Q: What is the target, and where does the binder sit on it?

The target sequence: MTNTFTALSDPTRRKLLDRLSEAGGLTLGQLGEGLPMTRQAVAKHLAVLEAAELVASHRDGRCKRHYLNPMPLAKLARRWLGQFETVPLAALAGYEGPVAASGAEAMAS

The starting binder sequence: PSQKEKEALVEEIGFTLFKLYLQRQKKKGKLPGVTEKDIEDLAETLGWVMRYYFKNSSKRTQRKLMEILLMKKKEKEAQ

Predicted structure:
Amino acid sequence: MTNTFTALSDPTRRKLLDRLSEAGGLTLGQLGEGLPMTRQAVAKHLAVLEAAELVASHRDGRCKRHYLNPMPLAKLARRWLGQFETVPLAALAGYEGPVAASGAEAMAS
Amino acid sequence: PSQKEKEALVEEIGFTLFKLYLQRQKKKGKLPGVTEKDIEDLAETLGWVMRYYFKNSSKRTQRKLMEILLMKKKEKEAQ
């Protein structure tokens, strides 16, 4: 929980996750395209995201490709959003996104 | 409003609602050691999570969620 929150509390890391949510299988170079950052700086952010299990990587031939792992996001949403007794939390119970199958199970607890 | 504008609005409303919830919990003593800056950071993160789920839901669910969030925003503004 603390690692997931810390990893997500940086706007740059959230931007990288946004890119991965739009297109999985991105290389380090693709993730850093157009960012005012060195390749080394992008790699450091990715390492933080990988340590928090928010990013998974897979070697595809010569390339390391990166993917968003939605499970820590579902767990975070369950822990913090499920403590609310407001209508916004109830609305999220009907979510039908790419992680709905696994997220729905997590939300049910 | 464009899809991008809807997503930004969801994130903004999510931020506001989560920040208010967290501030209330801190006032009740349920968040010992948590600063106002921590609350801001967490609310930003949770707003982002809400936008992520909105963006990845069906158009029908997006419309329902937006209606509910706008209703809650108006209730907050009326207080």

A: The target is a bacterial protein with an ArsR-type helix-turn-helix domain. Its site combines hydrophobic residues, including Phe5, Leu8, Leu73 and the loop residue Phe84, with the charged Arg14 and Asp18. The 79-residue minibinder initially meets it mainly through its second helix. All structures and outcomes here are computed predictions, not measurements.

Q: Assume the binder takes two swaps, leucine 17 to valine and lysine 72 to leucine. Is binding predicted to drop?

A: No, it is predicted to rise, and this becomes the best design so far. Neither original residue has a steady target contact. Now the pose shifts, and Val17 in helix 1 and Leu72 in helix 3 both rest against the target's Phe84. Hydrophobic cover for that ring probably helps, though neither swap can be credited alone.

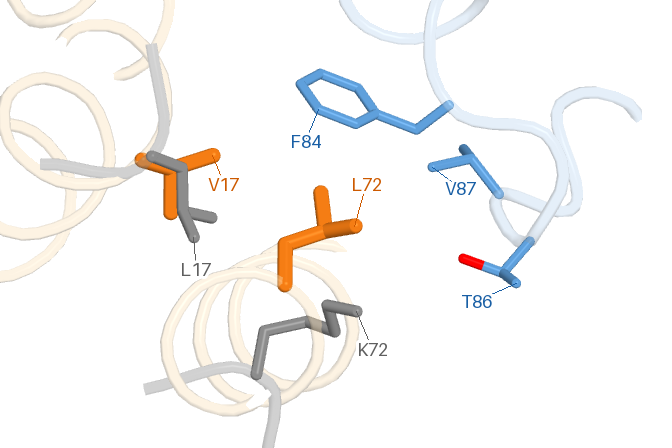
Leucine 17 to valine and lysine 72 to leucine, with the old binder laid onto the new pose: old side chains gray, new ones orange, and target Phe84, Thr86 and Val87 blue. Dashes in these pictures mark polar contacts in a single prediction; the text follows the consensus of the predictions, so the two can differ.

Q: Weaker or stronger: that design with valine 17 to alanine and lysine 64 to leucine?

A: Weaker, by prediction. Ala17 loses the target's Phe84, presumably for lack of reach, while position 64 trades packing against the target's Ala91 for a glancing contact with Leu92. Either could matter, and neither swap is kept.

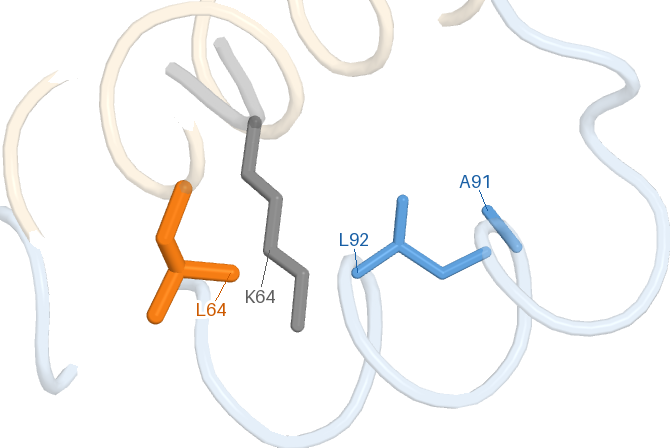
Lysine 64 to leucine, beside target Ala91 and Leu92.

Q: Does asparagine 56 to glutamine give the target a stronger partner than the best design so far?

A: No, a roughly equivalent one is predicted, so Asn56 stays. The longer amide loses the target's Pro98 and the pose shifts. Contacts gained with the target's Trp80 and Leu81 may offset that loss and another at Ala77.

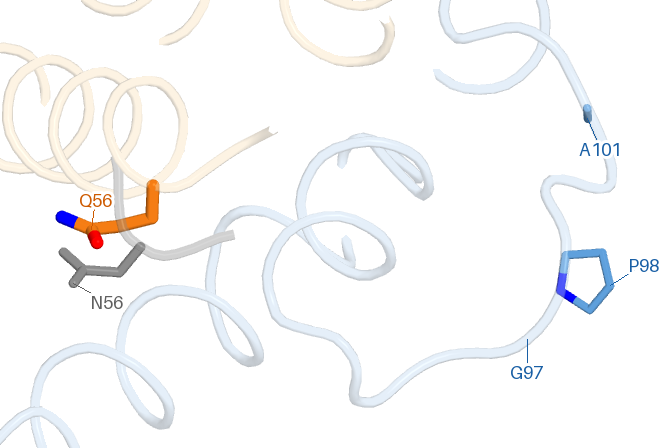
Asparagine 56 to glutamine, near target Gly97, Pro98 and Ala101.

Q: Is the design with valine 17 to phenylalanine and leucine 22 to aspartate affinity-enhancing, affinity-reducing or neutral?

A: Strongly affinity-reducing, in the prediction. Val17 and Leu22 lie against the target's Phe84 and Trp80 respectively, but after the swaps the binder cannot be placed reliably. Extra bulk beside one ring or a negative charge beside the other could be responsible.

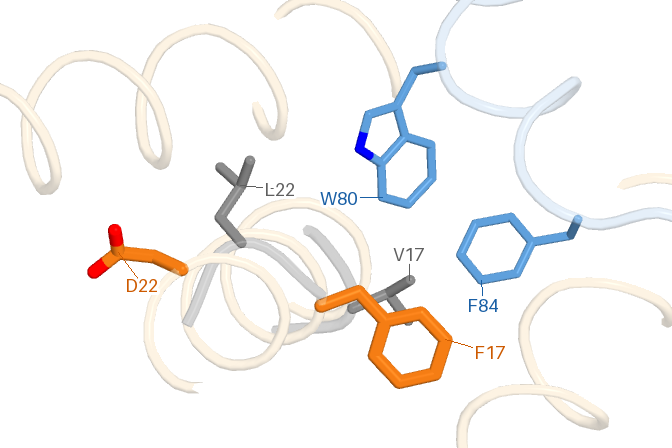
Valine 17 to phenylalanine and leucine 22 to aspartate, with target Trp80 and Phe84.

Q: What is the expected effect of arginine 51 to leucine?

A: It is expected to diminish binding greatly. Arg51, in the binder's second helix, forms a salt bridge with the target's Asp18. Leucine is shorter and uncharged and finds no lasting contact, so the missing charge pair is the likely cause.

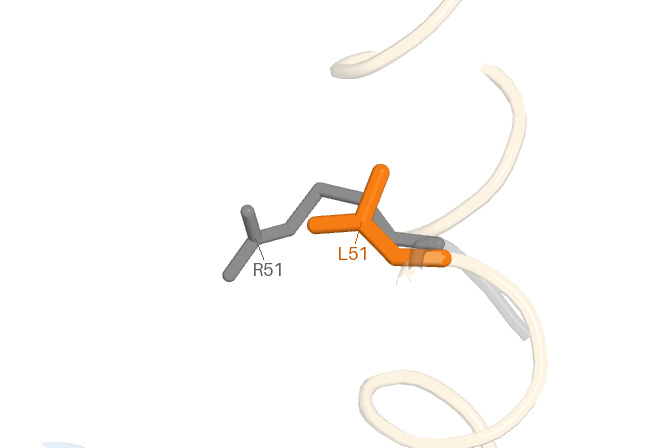
Arginine 51 to leucine, with the old binder laid onto the new pose and no target residue close enough to draw.

Q: Suppose the swap is leucine 46 to alanine. Does predicted binding fall?

A: No, it is predicted to stay about level, and Leu46 is retained. Alanine gives up the target's Phe5 but still touches Trp80. The binder's Val49 and Met50 also come against that tryptophan, which may make up for the smaller side chain.

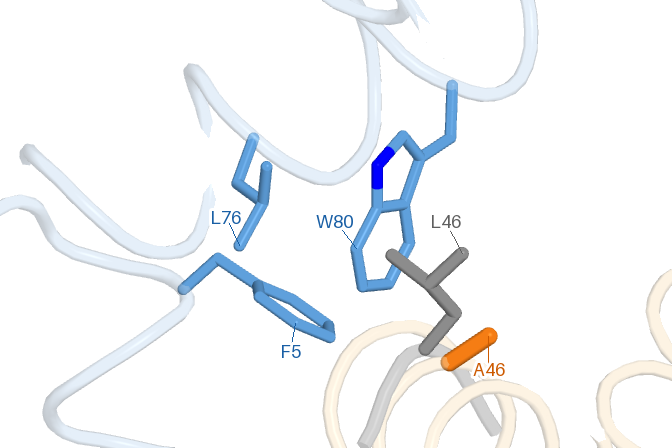
Leucine 46 to alanine, among target Phe5, Leu76 and Trp80.

Q: Is the binder weaker or stronger with glutamate 44 to tryptophan and lysine 76 to tyrosine?

A: It is modelled as weaker. Trp44 lies against the target's Arg14 but cannot replace glutamate's salt bridge to it. In helix 3, Tyr76 loses the contact lysine makes with the target's Phe84. The pose also moves, and the two effects cannot be separated.

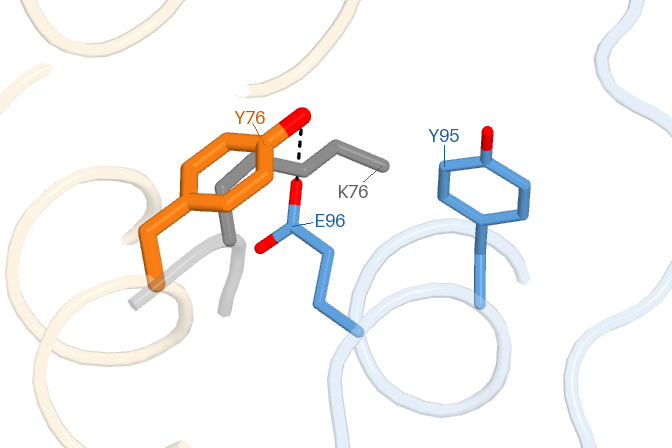
Lysine 76 to tyrosine near target Tyr95 and Glu96, with the old binder laid onto the new pose.

Q: Do glutamate 44 to glutamine and glutamate 75 to glutamine make a stronger partner?

A: No, a weaker one is predicted. Gln44 keeps glutamate's shape without its charge and only grazes the target's Arg14. In a shifted pose, position 75 exchanges a faint contact with the target's Thr86 for packing against Tyr95. The lost salt bridge is again a plausible cause, though not an isolated one.

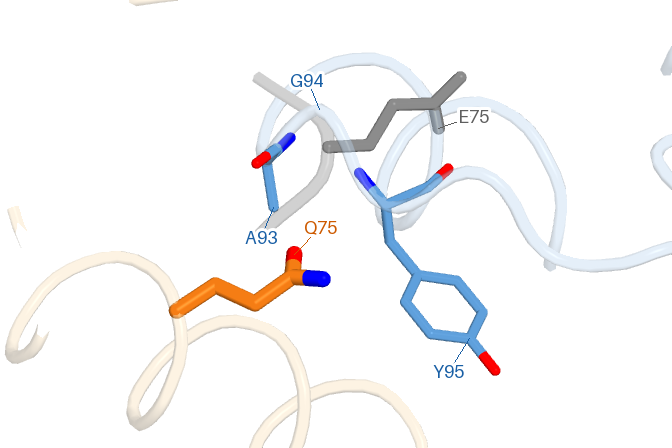
Glutamate 75 to glutamine near target Ala93, Gly94 and Tyr95, with the old binder laid onto the new pose.

Q: How would you classify methionine 50 to serine: enhancing, reducing or neutral?

A: It reduces predicted affinity. Met50 reaches from helix 2 to the target's Ala77 and Leu81. Serine holds neither, and the pose shifts, suggesting that this hydrophobic patch needs a longer, nonpolar partner.

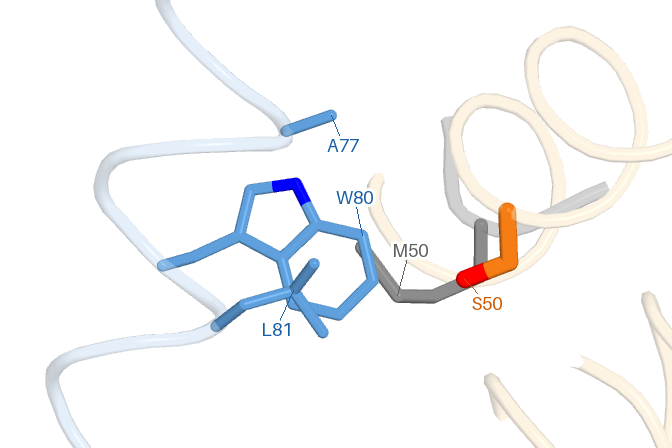
Methionine 50 to serine, with target Ala77, Trp80 and Leu81.

Q: What should isoleucine 68 to phenylalanine and leucine 72 to tryptophan do to binding?

A: They are expected to diminish it. Both sit in helix 3 facing a target loop, where Ile68 meets Val87, Pro88 and Leu92, and Leu72 meets Phe84. The pose changes and neither replacement keeps a steady contact, perhaps because the rings are too bulky to fit.

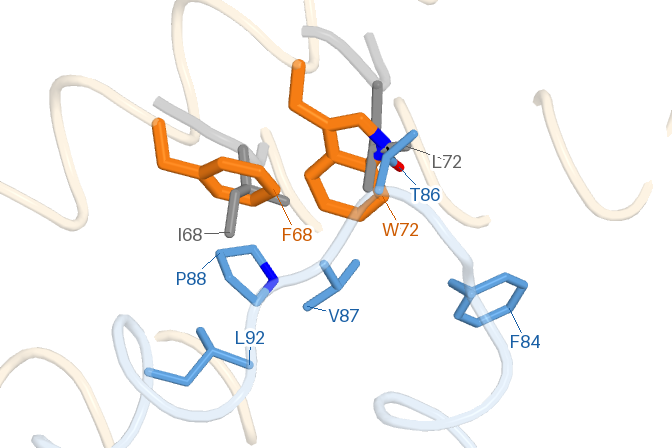
Isoleucine 68 to phenylalanine and leucine 72 to tryptophan, with target Phe84, Thr86, Val87, Pro88 and Leu92.

Q: Assume tryptophan 48 to alanine is introduced. Is binding predicted to drop?

A: Yes, it is predicted to drop sharply. The binder's Trp48 nestles among the target's Leu8, Arg14, Leu17, Asp18 and Leu73 and hydrogen-bonds to Asp18. With alanine, no dependable pose emerges, probably because a methyl group supplies neither the broad surface nor the bond.

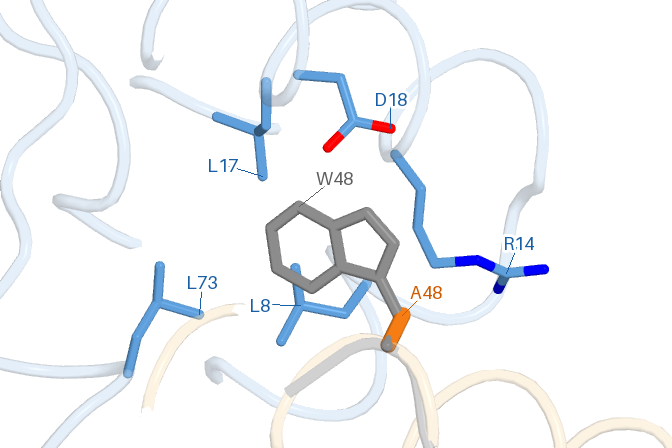
Tryptophan 48 to alanine, laid onto the earlier design's pose, with target Leu8, Arg14, Leu17, Asp18 and Leu73.

Q: Weaker or stronger with tyrosine 53 to aspartate?

A: Weaker, as computed. Both side chains touch the target's Ala77 from helix 2, so the contacts do not explain the result. Placing a charge against a nonpolar surface is one possible cost.

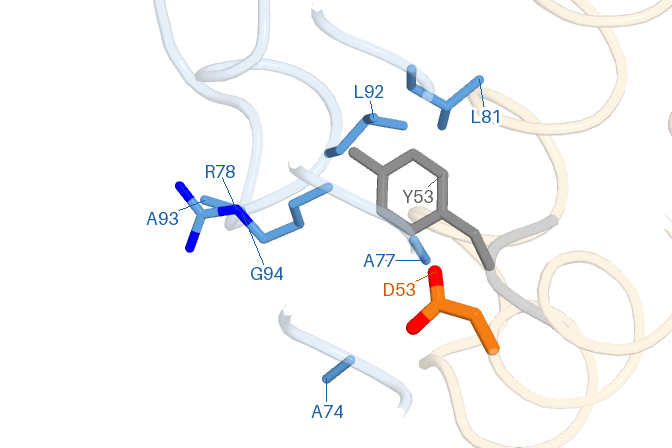
Tyrosine 53 to aspartate, with target residues including Ala74, Ala77, Arg78 and Leu81.

Q: Does the target get a stronger partner from arginine 51 to glycine and isoleucine 68 to valine?

A: No, the prediction is a weaker one. Glycine removes the salt bridge to the target's Asp18, while the shorter Val68 keeps the target's Val87 but loses Pro88 and Leu92. Both losses may count. The contacts leave unexplained why this design suffers less than the one with leucine at 51.

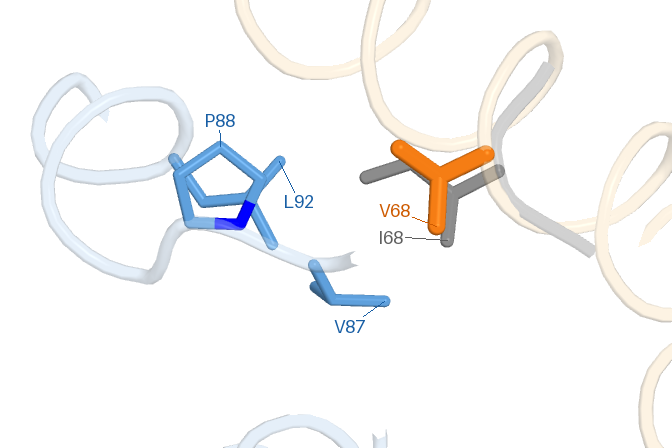
Isoleucine 68 to valine, beside target Val87, Pro88 and Leu92.

Q: Is tryptophan 48 to leucine enhancing, reducing or neutral?

A: It greatly reduces predicted affinity. As with alanine, the binder has no trustworthy placement. Hydrophobic character alone seems insufficient: leucine lacks both the wide ring and the NH group that bonds to the target's Asp18.

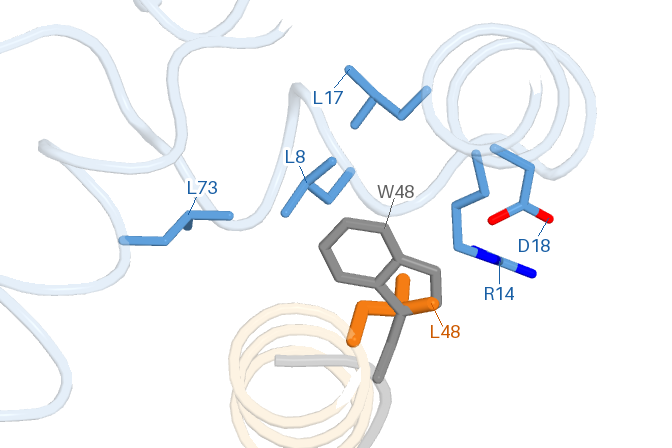
Tryptophan 48 to leucine, with target Leu8, Arg14, Leu17, Asp18 and Leu73.

Q: What is the expected effect of valine 17 to tryptophan with lysine 55 to serine?

A: Much weaker binding is expected. Trp17 still meets the target's Phe84, but the pose shifts, and Ser55 lacks lysine's hydrogen bond to the target's Ser21. The large ring may push the binder out of position, though this pair cannot establish that.

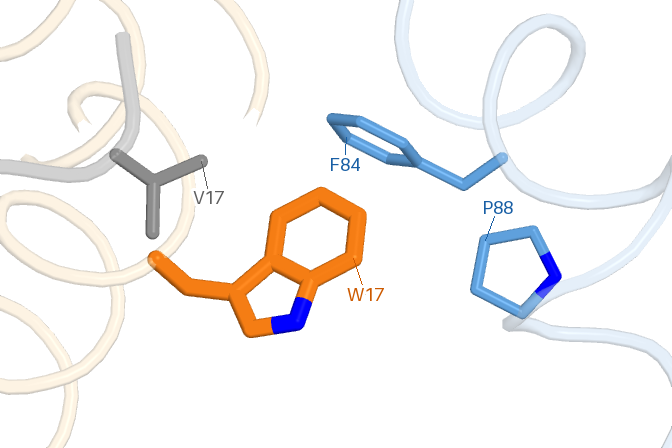
Valine 17 to tryptophan, near target Phe84 and Pro88.

Q: Suppose the swaps are leucine 22 to methionine and glutamate 44 to tyrosine. Does predicted binding fall?

A: Yes, it is predicted to fall. Met22 loses the target's Trp80, and Tyr44 merely brushes the target's Arg14 where glutamate forms a salt bridge. The binder's Phe18 also leaves the target's Phe84. This fits a preference for negative charge at 44, although the lost packing could matter too.

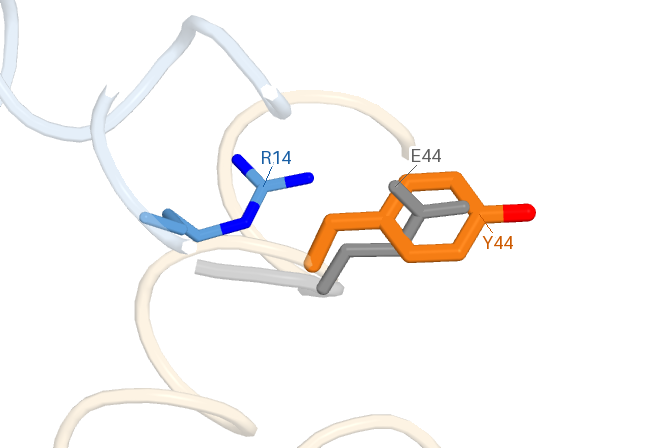
Glutamate 44 to tyrosine, beside target Arg14.

Q: Weaker or stronger: the binder with lysine 55 to asparagine?

A: Neither, by prediction, so Lys55 stays. The hydrogen bond to the target's Ser21 disappears at little apparent cost. That points toward Trp17 as the main problem in the earlier pair, although serine at 55 never appears alone.

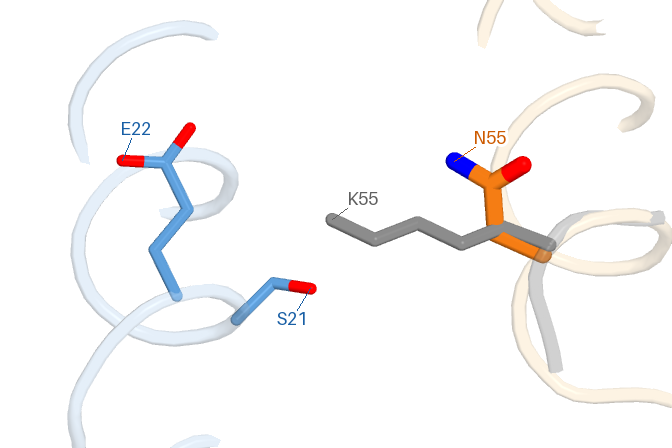
Lysine 55 to asparagine, near target Ser21 and Glu22.

Q: Does tyrosine 52 to methionine give the target a stronger partner than the best design so far?

A: Yes, a far stronger one is predicted, and the swap is kept. Tyr52 in helix 2 touches the target's Ser21, Leu68, Pro70 and Leu73, of which methionine retains Ser21 and Leu73. Meanwhile, the binder's Lys55 gains packing against the target's Ser21, and its Asn56 against the target's Pro70. A slimmer, flexible side chain may let these neighbours settle closer, though the contacts hardly explain so large a gain.

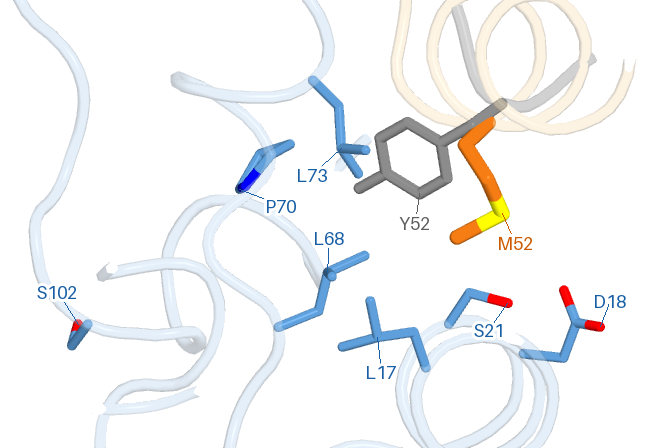
Tyrosine 52 to methionine, with target residues including Ser21, Leu68, Pro70 and Leu73.

Q: Which design is best overall?

A: The one carrying leucine 17 to valine, tyrosine 52 to methionine and lysine 72 to leucine. Its predicted binding is far better than the start's, and its interface is modelled with confidence.

Its sequence: PSQKEKEALVEEIGFTVFKLYLQRQKKKGKLPGVTEKDIEDLAETLGWVMRMYFKNSSKRTQRKLMEILLMLKKEKEAQ

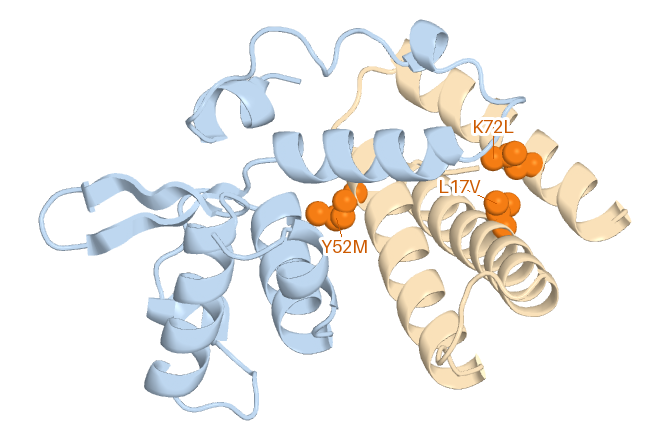
The whole final complex, with the target pale blue, the binder pale orange and side chains that differ from the start as orange spheres.

Q: What does this target want from a binder?

A: The predictions favor an interface built on helix 2, with tryptophan at 48 to cover the target's hydrophobic surface and bond to Asp18. They favor arginine at 51 to pair with that same aspartate and, on evidence from paired swaps only, glutamate at 44 opposite the target's Arg14. Methionine suits both 50 and 52, and tyrosine does better than aspartate at 53.

On the flanking helices, the predictions lean toward medium-sized aliphatic side chains: Val17 and Leu72 around the target's Phe84, Leu22 by its Trp80, and Ile68 against its Val87, Pro88 and Leu92. These preferences also come from paired swaps. Binder positions 46, 55 and 56 each tolerate the single swap made there.

The changes to avoid, by these predictions, are shrinking Trp48, breaking the salt bridges at 44 and 51, putting small polar or charged groups against the hydrophobic patches, and crowding the target's Phe84 loop with aromatic rings at binder positions 17, 68 and 72.